Redesigning an antibody against ribosomal protein uS10

The starting design is an antibody Fv whose heavy chain (HC) and light chain (LC) sit across a helix, a loop and a strand of the target, small ribosomal subunit protein uS10 from Fusobacterium nucleatum subsp. nucleatum. Every structure and binding outcome here comes from computation rather than experiment.

Target sequence: MASNKLRIYLKAYDHTLLDESAKRIAESAKKSGAIVAGPMPLPTKIRKYTVLRSVHVNKDSREQFEMRVHRRMIELVNSTDKAISSLTSVHLPAGVGIEIKQV

Starting design: VH: QVQLQQSGPRLVRPSQTLSLTCAISGDSISTGGIAWSWIRQSPSRGLEWLGRTHFKNPLENKYAVSVESRITVNPDTSRNQFTLQLNSVTPEDTALYYCAREVVKKILSGYLDYWGQGTLVTVSS VL: QSALTQPASVSGSPGQSITISCTGTSSDVGSGLPIHWYQQHPDKAPKVLLYENSKRASGVSSRFSGSKSGNTASLTISGLQAEDQADYHCQSLTLSTRVVFGGGTKLTVL

Co-folded model of the target and the binder:
């Protein structure tokens, strides 16, 4: 890890689970000595699905479902190698996605 | 004990789709903290991870950059198995293909604790 | 090519200790990321040997140990035995959660 900045991107369908996970990750990074900015929200991605179903024979009844992918970002400055090492001991709950980028 | 049993054709013609199946016993495809991966091995490239499916956390699904435009990994909970589909194959896709169970309980700490027996797939006219 | 670099081969005599190195060579694979190790005998699938740098998989002899310092992980085999002759692969994740393997090391027991 050569950079002094890292960005941690979190995503989930469940915003409560996402915020709890983001808090845990930010706290772990702070304990490792990194300067932590966030968690901060990013634009929610919306995926829409149309279900054409035999249950309602009339064509006037079409149902749409939305899947909202909530997103958060945490930025780490200084001691990023120690922060990454401390994060590898954190359990990621089911339903939360993570990706880390060097800035 | 967890066992992974592979099946699928061993010869595929160029431009066709390579399809392999991995059947799981001793565990469930939906187990939390576990993802299911495909890896291939060739003399020129060694071990090359292709992608994973994580049924309980599909946001952790990921494919290798080298194949991401051509690959799909799909879980099948009713049969407790998962499949590899690799489109538009060329002779460079000739390799020994493995499925594996990937332990993903901790952040950035994934490893492969059980592997299938391997399927040698030749892509040739 | 590989983001993880291993020597192509290592050799030792029965009873000796040998060490196989695995070094991260890109910014995506660095000192904070754990390394895992696999043993692969000829015509067999790889088998997890060590995970998270130093933890032994179930049934793995205490003769196998691992450590990591900076960007370099090490697999040490003490009391080398003939059945240890195999290929050894290291593995990590990238920051984008993709799996990467080293090029592999062929261990020869003389």
């Amino acid at each position: 890890m050569a950079s002094n900045k890292l960005r941690i991107y979190l995503k989930a369908y469940d915003h409560t689970l996402l915020d709890e996970s983001a808090k845990r990750i930010a706290e772990s990074a702070k304990k490792s000595g990194a300067i932590v900015a966030g968690p901060m929200p990013l634009p929610t991605k919306i995926r829409k699905y149309t279900v054409l179903r035999s249950v309602h024979v009339n064509k006037d009844s079409r149902e749409q479902f939305e899947m909202r992918v909530h997103r958060r970002m945490i930025e780490l400055v200084n001691s990023t190698d120690k922060a990454i090492s401390s994060l590898t001991s954190v359990h990621l709950p089911a339903g939360v996605g993570i990706e880390i980028k060097q800035v | 004990q967890v066992q992974l049993q592979q099946s699928g054709p061993r010869l595929v013609r160029p431009s066709q789709t390579l399809s392999l199946t991995c059947a799981i016993s001793g565990d469930s495809i939906s187990t939390g903290g576990i993802a299911w991966s495909w890896i291939r091995q060739s003399p020129s490239r060694g071990l090359e991870w292709l992608g994973r499916t994580h049924f309980k956390n599909p946001l952790e699904n990921k494919y290798a950059v080298s194949v991401e435009s051509r690959i799909t990994v799909n879980p099948d909970t009713s049969r407790n198995q998962f499949t590899l589909q690799l489109n538009s194959v060329t002779p460079e896709d000739t390799a020994l293909y493995y499925c594996a169970r990937e332990v993903v309980k901790k952040i950035l700490s994934g490893y492969l604790d059980y592997w299938g027996q391997g399927t040698l797939v030749t892509v040739s006219s | 090519q590989s983001a993880l670099t291993q020597p192509a081969s290592v050799s030792g005599s029965p009873g000796q200790s040998i060490t196989i190195s695995c070094t991260g060579t890109s910014s995506d694979v660095g000192s904070g990321l754990p390394i895992h190790w696999y043993q692969q005998h000829p015509d067999k699938a790889p088998k997890v040997l060590l995970y998270e740098n130093s933890k032994r998989a179930s049934g793995v002899s205490s003769r196998f140990s691992g450590s990591k310092s900076g960007n370099t992980a090490s697999l040490t085999i003490s009391g080398l035995q003939a059945e240890d002759q195999a290929d050894y692969h290291c593995q990590s994740l990238t920051l984008s959660t993709r799996v990467v393997f080293g090029g592999g090391t062929k261990l020869t027991v003389l």

Numbering is sequential along each chain. Antibody residues carry HC or LC, and unmarked residues belong to the target.

At the centre, HC Ile107 nestles among Ile25, Leu87, Val90, Leu92 and Ile98 and makes a backbone hydrogen bond with Val90. LC Leu95 pairs its backbone with Ile100 on the strand, and HC Lys62 forms a salt bridge with Glu99. The first LC loop meets the helix from Asp81 to Thr88, while HC Leu59 rests on Lys11, Ala12 and Tyr13. Each variant is built on the current lead and compared with it.

Is binding preserved with HC E60L, HC K105P and LC G30R? Preserved and slightly improved, by prediction, so this becomes the current lead. Where glycine had no stable contact, LC Arg30 forms a salt bridge with Asp81 and hydrogen bonds to Thr80 and Gln102. HC Leu60 gives up a hydrogen bond to Ile98, and HC Pro105 bonds to His91 instead of Leu92. Their separate effects are unknown.

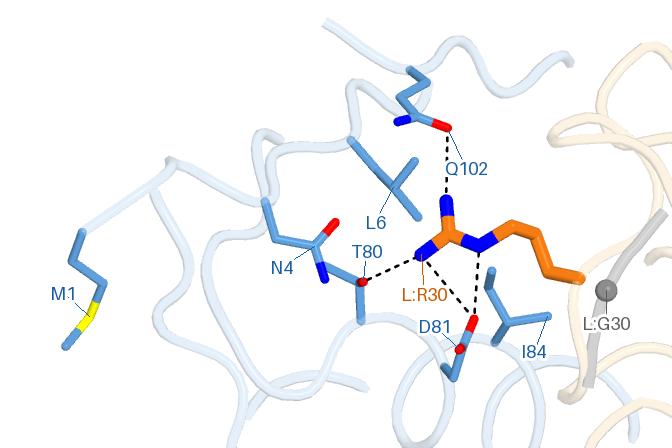
LC G30R near Thr80, Asp81 and Gln102, with the old side chain gray, the new one orange and target residues blue. Here and below, any dashes link polar atoms that lie close in one sampled model; only those that persist from model to model count as bonds in the text.

Does the antibody bind better with HC P105W, HC I107L and LC L95M? No, predicted binding is worse. HC Trp105 loses the His91 bond, and HC Leu107 trades packing against Val90 and Leu92 for Leu87, though LC Met95 adds Leu6. The central hydrophobic patch may be sensitive to side-chain shape.

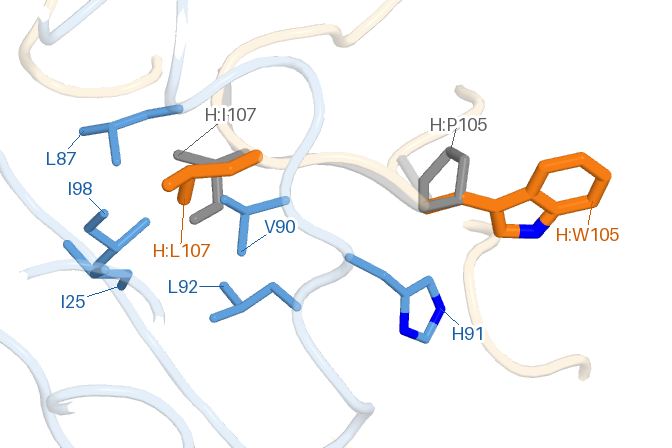
HC I107L and HC P105W near Ile25, Val90, His91 and Leu92.

Does binding get worse or better with HC G33R, HC P105K and HC L108G? Worse, the prediction says. HC Arg33 only grazes the target loop, HC Lys105 bonds to Leu92 instead of His91, and HC Gly108 loses leucine's light contact with Ile84 and Ile100. Glycine may also loosen the central binding loop.

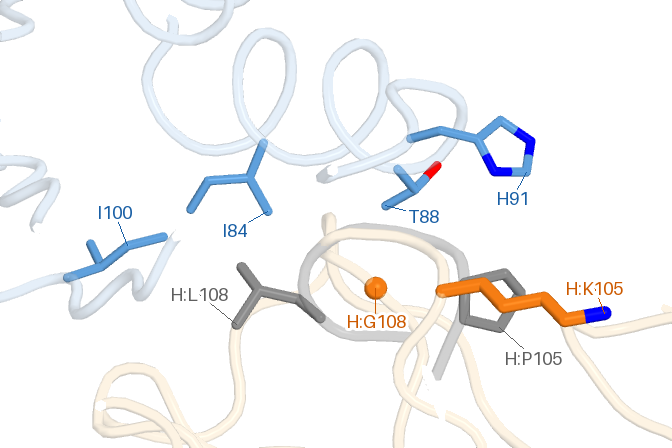
HC P105K and HC L108G near Ile84, Thr88, His91 and Ile100.

What is the verdict on HC L60Q, HC P105K and LC R30G? Neutral; predicted binding is flat, and the current lead stays. All of LC Arg30's contacts vanish, while HC Gln60 and HC Lys105 engage Leu92. Either these changes offset each other or the arginine matters less than it appears.

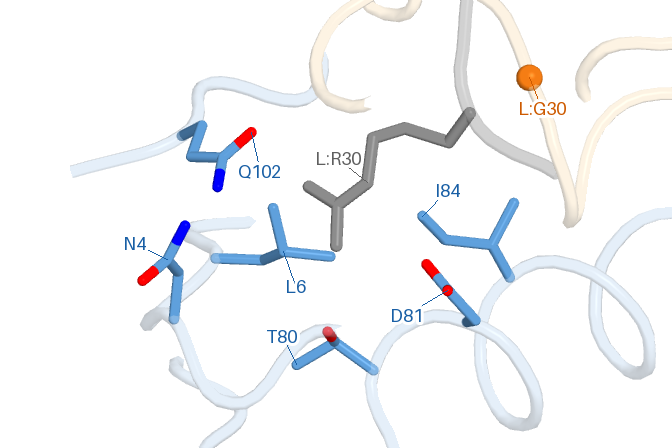
LC R30G near Thr80, Asp81, Ile84 and Gln102.

Do HC I107L, LC G32L and LC T97M raise, lower or preserve binding? They are predicted to lower it. HC Leu107 loses Ile25 and the backbone bond to Val90, although LC Leu32 settles against Asp81 and LC Met97 keeps Ile98. This second setback involving HC Leu107 suggests that isoleucine's branching fits better.

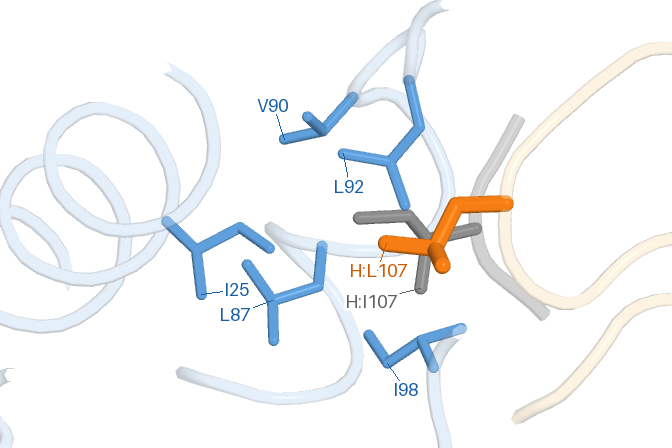
HC I107L among Ile25, Leu87, Val90, Leu92 and Ile98.

Does binding hold up with LC S31N, LC G32L and LC L95H? No, predicted binding falls sharply. The variant cannot be placed reliably on the target, so its contacts are unknown. Previously LC Ser31 bonded to Asp81 and LC Leu95 lay against Ile84 and Ile100, a greasy spot that may suit polar histidine poorly.

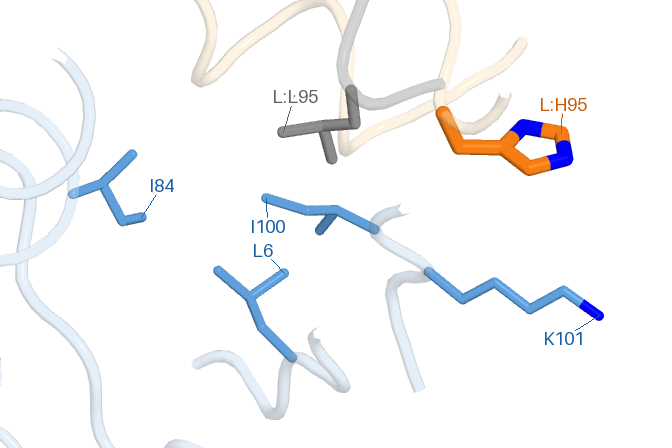
LC L95H near Leu6, Ile84, Ile100 and Lys101.

Is binding stronger with HC L60F, LC R30V and LC S96N? No, it is computed to be weaker. HC Phe60 loses leucine's faint contacts, and LC Val30 keeps only Ile84, having no polar group to replace arginine's bonds. LC Asn96 still lies against Glu99.

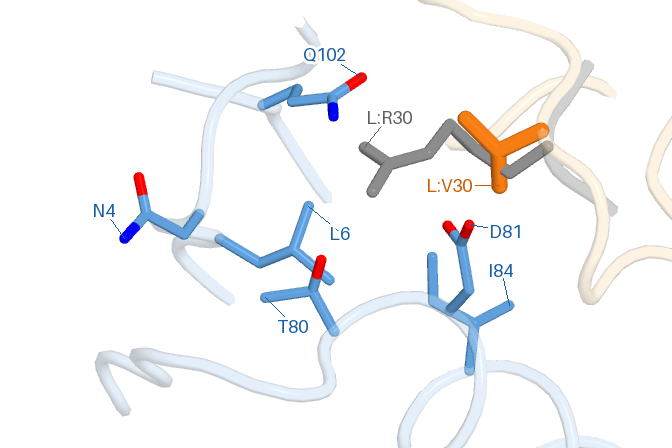
LC R30V near Thr80, Asp81, Ile84 and Gln102.

Which way does binding move with HC G32T, LC P34K and LC S96N? It is expected to improve, and all three replacements enter the current lead. Where proline only brushed Thr88, the longer LC Lys34 packs against it and donates a hydrogen bond. That is a plausible cause, though not an isolated one: HC Thr32 stays off the target, and LC Asn96 only skims the strand.

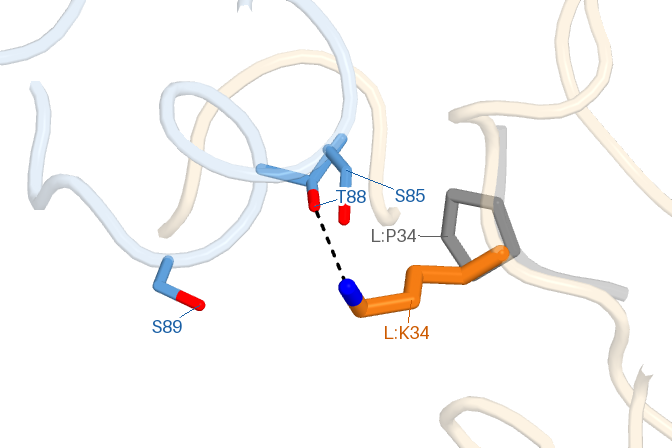
LC P34K beside Ser85, Thr88 and Ser89.

How do HC L59D, HC P105S and HC I107H fare? Very unfavourably; predicted binding drops steeply. HC His107 keeps the backbone bond but stops packing against Ile25, Leu87, Val90 and Leu92, probably because a polar ring suits this patch badly. HC Ser105 loses the Leu92 bond, and HC Asp59 swaps its packing for a salt bridge to Lys11.

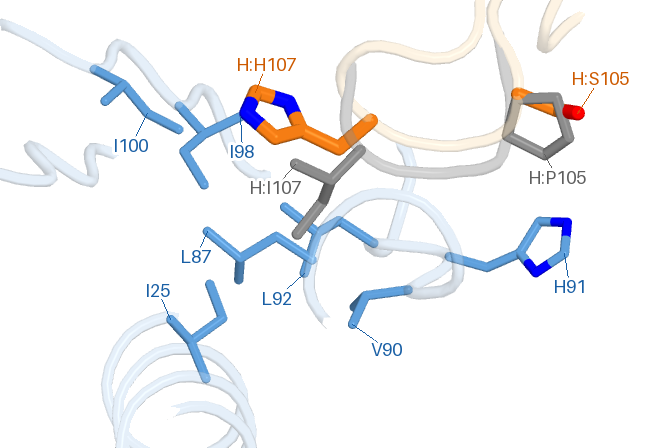
HC I107H and HC P105S near Ile25, Val90, His91, Leu92 and Ile98.

Is binding raised, lowered or preserved by HC L59Q, HC L60T and LC N96M? Preserved, as modelled, and the current lead stays. HC Gln59 keeps Lys11 and trades Ala12 and Gly97 for Tyr13, HC Thr60 remains peripheral, and LC Met96 lies along Glu99 and Lys101. These positions seem fairly tolerant.

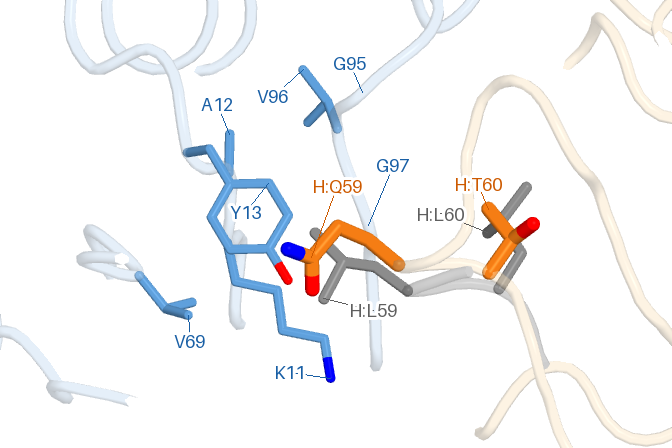
HC L59Q and HC L60T near Lys11, Tyr13 and Val96.

Is binding preserved with HC V103N, HC P105K and HC L108G? No, it is predicted to fall. HC Asn103 stays off the target, and HC Lys105 keeps the Leu92 bond. HC Gly108 gains a backbone bond to Thr88 but loses Ile100, again suggesting that the leucine is useful.

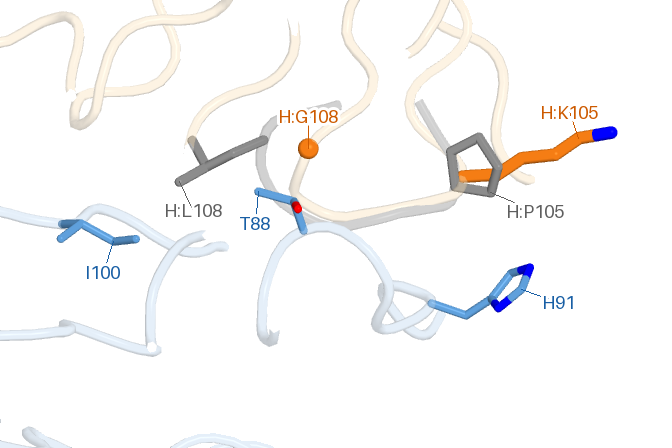
HC P105K and HC L108G beside Thr88, His91 and Ile100.

Does the antibody bind better with HC K106T, LC R30V and LC G32A? No, far worse in the model. HC Thr106 adds contacts with Thr88 and Val90, and LC Ala32 packs against the helix. However, LC Arg30's polar bonds disappear, as does the bond from LC Ser31 to Asp81. Depriving that aspartate of both partners may be costly.

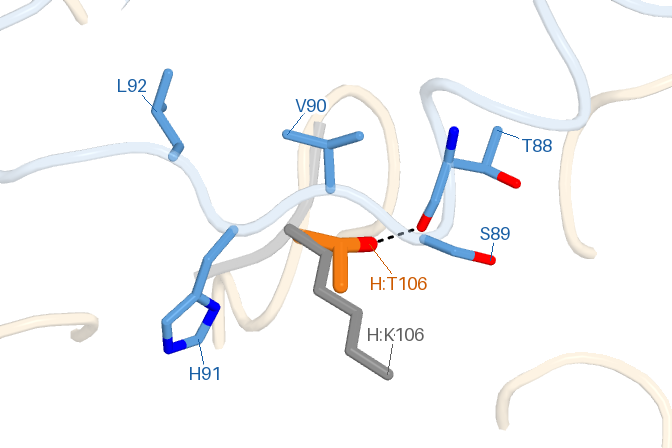
HC K106T beside Thr88, Ser89 and Val90.

Does binding get worse or better with HC L112F, LC R30V and LC L93N? Most likely neither, by prediction, so the current lead stays. LC Val30 again keeps only Ile84, and the other two positions remain off the target. Losing the arginine therefore seems insufficient to explain the previous variant's large drop.

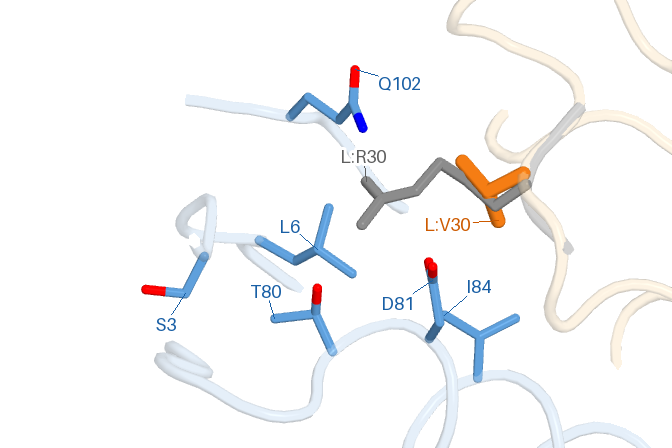
LC R30V beside Thr80, Asp81, Ile84 and Gln102.

What is the verdict on HC N57I, LC R30L and LC N96V? Neutral; computed binding is flat, and none is kept. HC Ile57 exchanges a hydrogen bond to Val96 for packing against Tyr13, and LC Val96 sits more firmly on Glu99. This may compensate for LC Leu30 losing hold of the target.

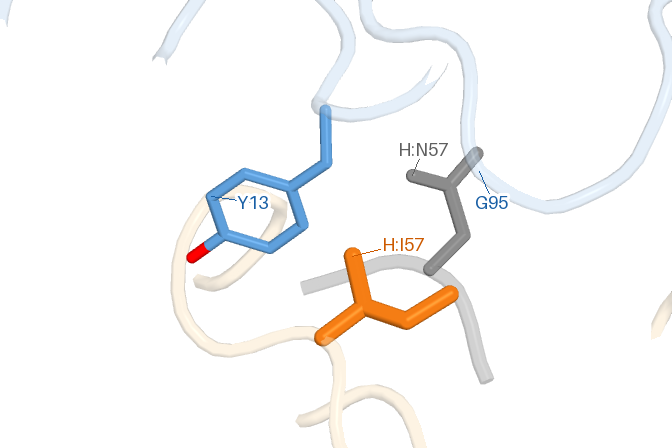
HC N57I near Tyr13 and Gly95, with the old antibody laid onto the new pose.

Do HC K106T, LC L95Q and LC T97W raise, lower or preserve binding? They lower predicted binding, even though each adds a hydrogen bond to the target's backbone, at Thr88, Ile100 and Ile98 respectively. LC Gln95 loses leucine's contact with Ile84, and burying its amide may carry a cost, but the contacts offer no clear explanation.

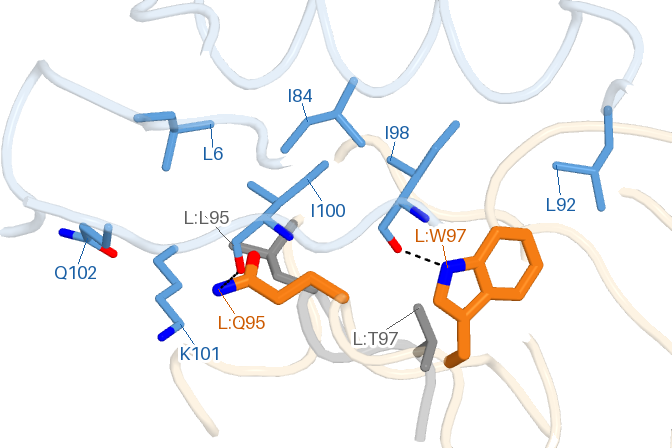
LC L95Q and LC T97W near Ile84, Leu92, Ile98 and Ile100.

Does binding hold up with HC T31I, HC A35L and HC V104I? Yes, with a slight predicted improvement, making this the current lead. None of these positions steadily touches the target before or after, so the effect is presumably indirect. Elsewhere, HC Asn57 shifts its hydrogen bond from Val96 to Ala94, HC Leu60 meets Ala94, and HC Leu59 gains Val69.

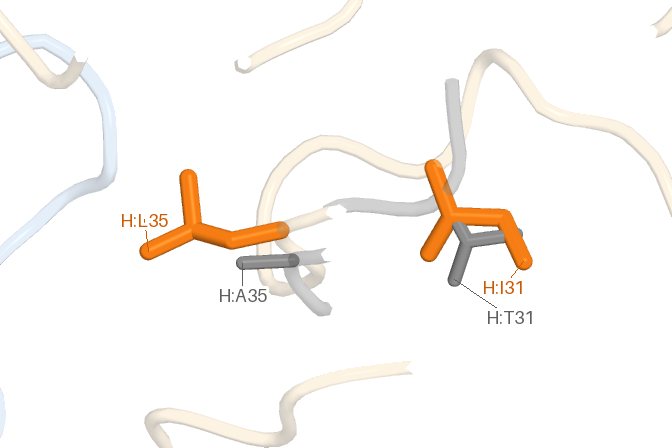
HC T31I and HC A35L, with no target residue close enough to draw.

Is binding stronger with HC L59I, LC L33M and LC K34Y? No, it is predicted to be far weaker. HC Ile59 keeps leucine's partners, but LC Met33 loosens its contact with Ile84, and LC Tyr34 touches Thr88 without lysine's hydrogen bond. A poorer fit along the helix is a likely reason.

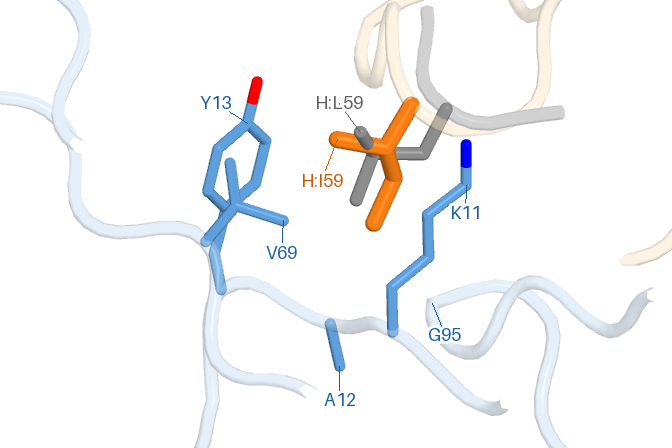
HC L59I against Lys11, Ala12, Tyr13 and Val69.

Which way does binding move with HC L59F, HC L60Q and LC K34Y? It is expected to worsen. HC Phe59 keeps the same partners, and HC Gln60 adds hydrogen bonds to Ala94 and Val96. These apparently cannot offset the losses, which include the Thr88 bond again and the salt bridge from HC Lys62 to Glu99.

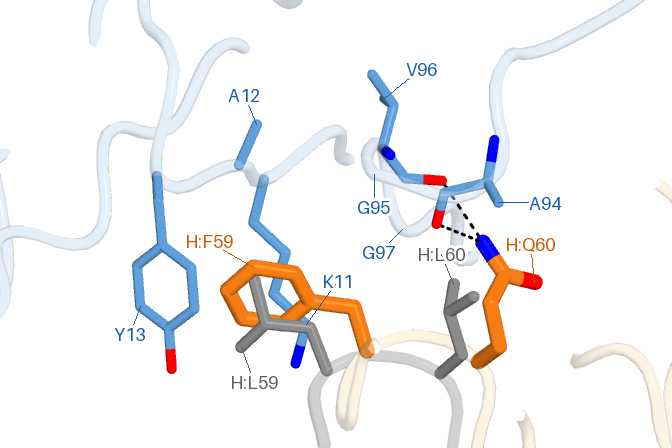
HC L59F and HC L60Q near Lys11, Tyr13, Ala94 and Val96.

The best design overall carries T31I, G32T, A35L, E60L, V104I and K105P in HC, and G30R, P34K and S96N in LC. Its predicted binding is far better than the starting design's, and its interface is modelled with confidence.

Final design: VH: QVQLQQSGPRLVRPSQTLSLTCAISGDSISITGILWSWIRQSPSRGLEWLGRTHFKNPLLNKYAVSVESRITVNPDTSRNQFTLQLNSVTPEDTALYYCAREVIPKILSGYLDYWGQGTLVTVSS VL: QSALTQPASVSGSPGQSITISCTGTSSDVRSGLKIHWYQQHPDKAPKVLLYENSKRASGVSSRFSGSKSGNTASLTISGLQAEDQADYHCQSLTLNTRVVFGGGTKLTVL

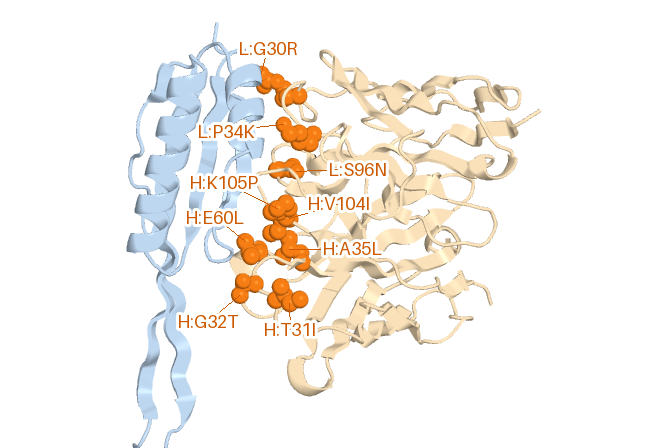
The whole final complex, with the target pale blue, the antibody pale orange and side chains that differ from the start as orange spheres.

Because the replacements always come in threes, lessons about single positions are inferences. The predictions favor an aliphatic core: HC Ile107 in the patch around Ile25 and Leu92, with HC Leu108 and LC Leu95 against Ile100, all secured by backbone bonds to Val90 and Ile100. Along the helix they favor LC Leu33 on Ile84 and hydrogen-bond donors, LC Ser31 for Asp81 and LC Lys34 for Thr88. HC Lys62 supplies a positive partner for Glu99, and the long HC Lys106 lies along the end of the helix.

LC position 30 is more negotiable than its many contacts suggest, as are HC positions 57, 59 and 60 and LC position 96. The predictions disfavor variants that reshape the core, make it polar or strip it to glycine, and those with HC Thr106 or LC Tyr34, even when new hydrogen bonds appear in exchange.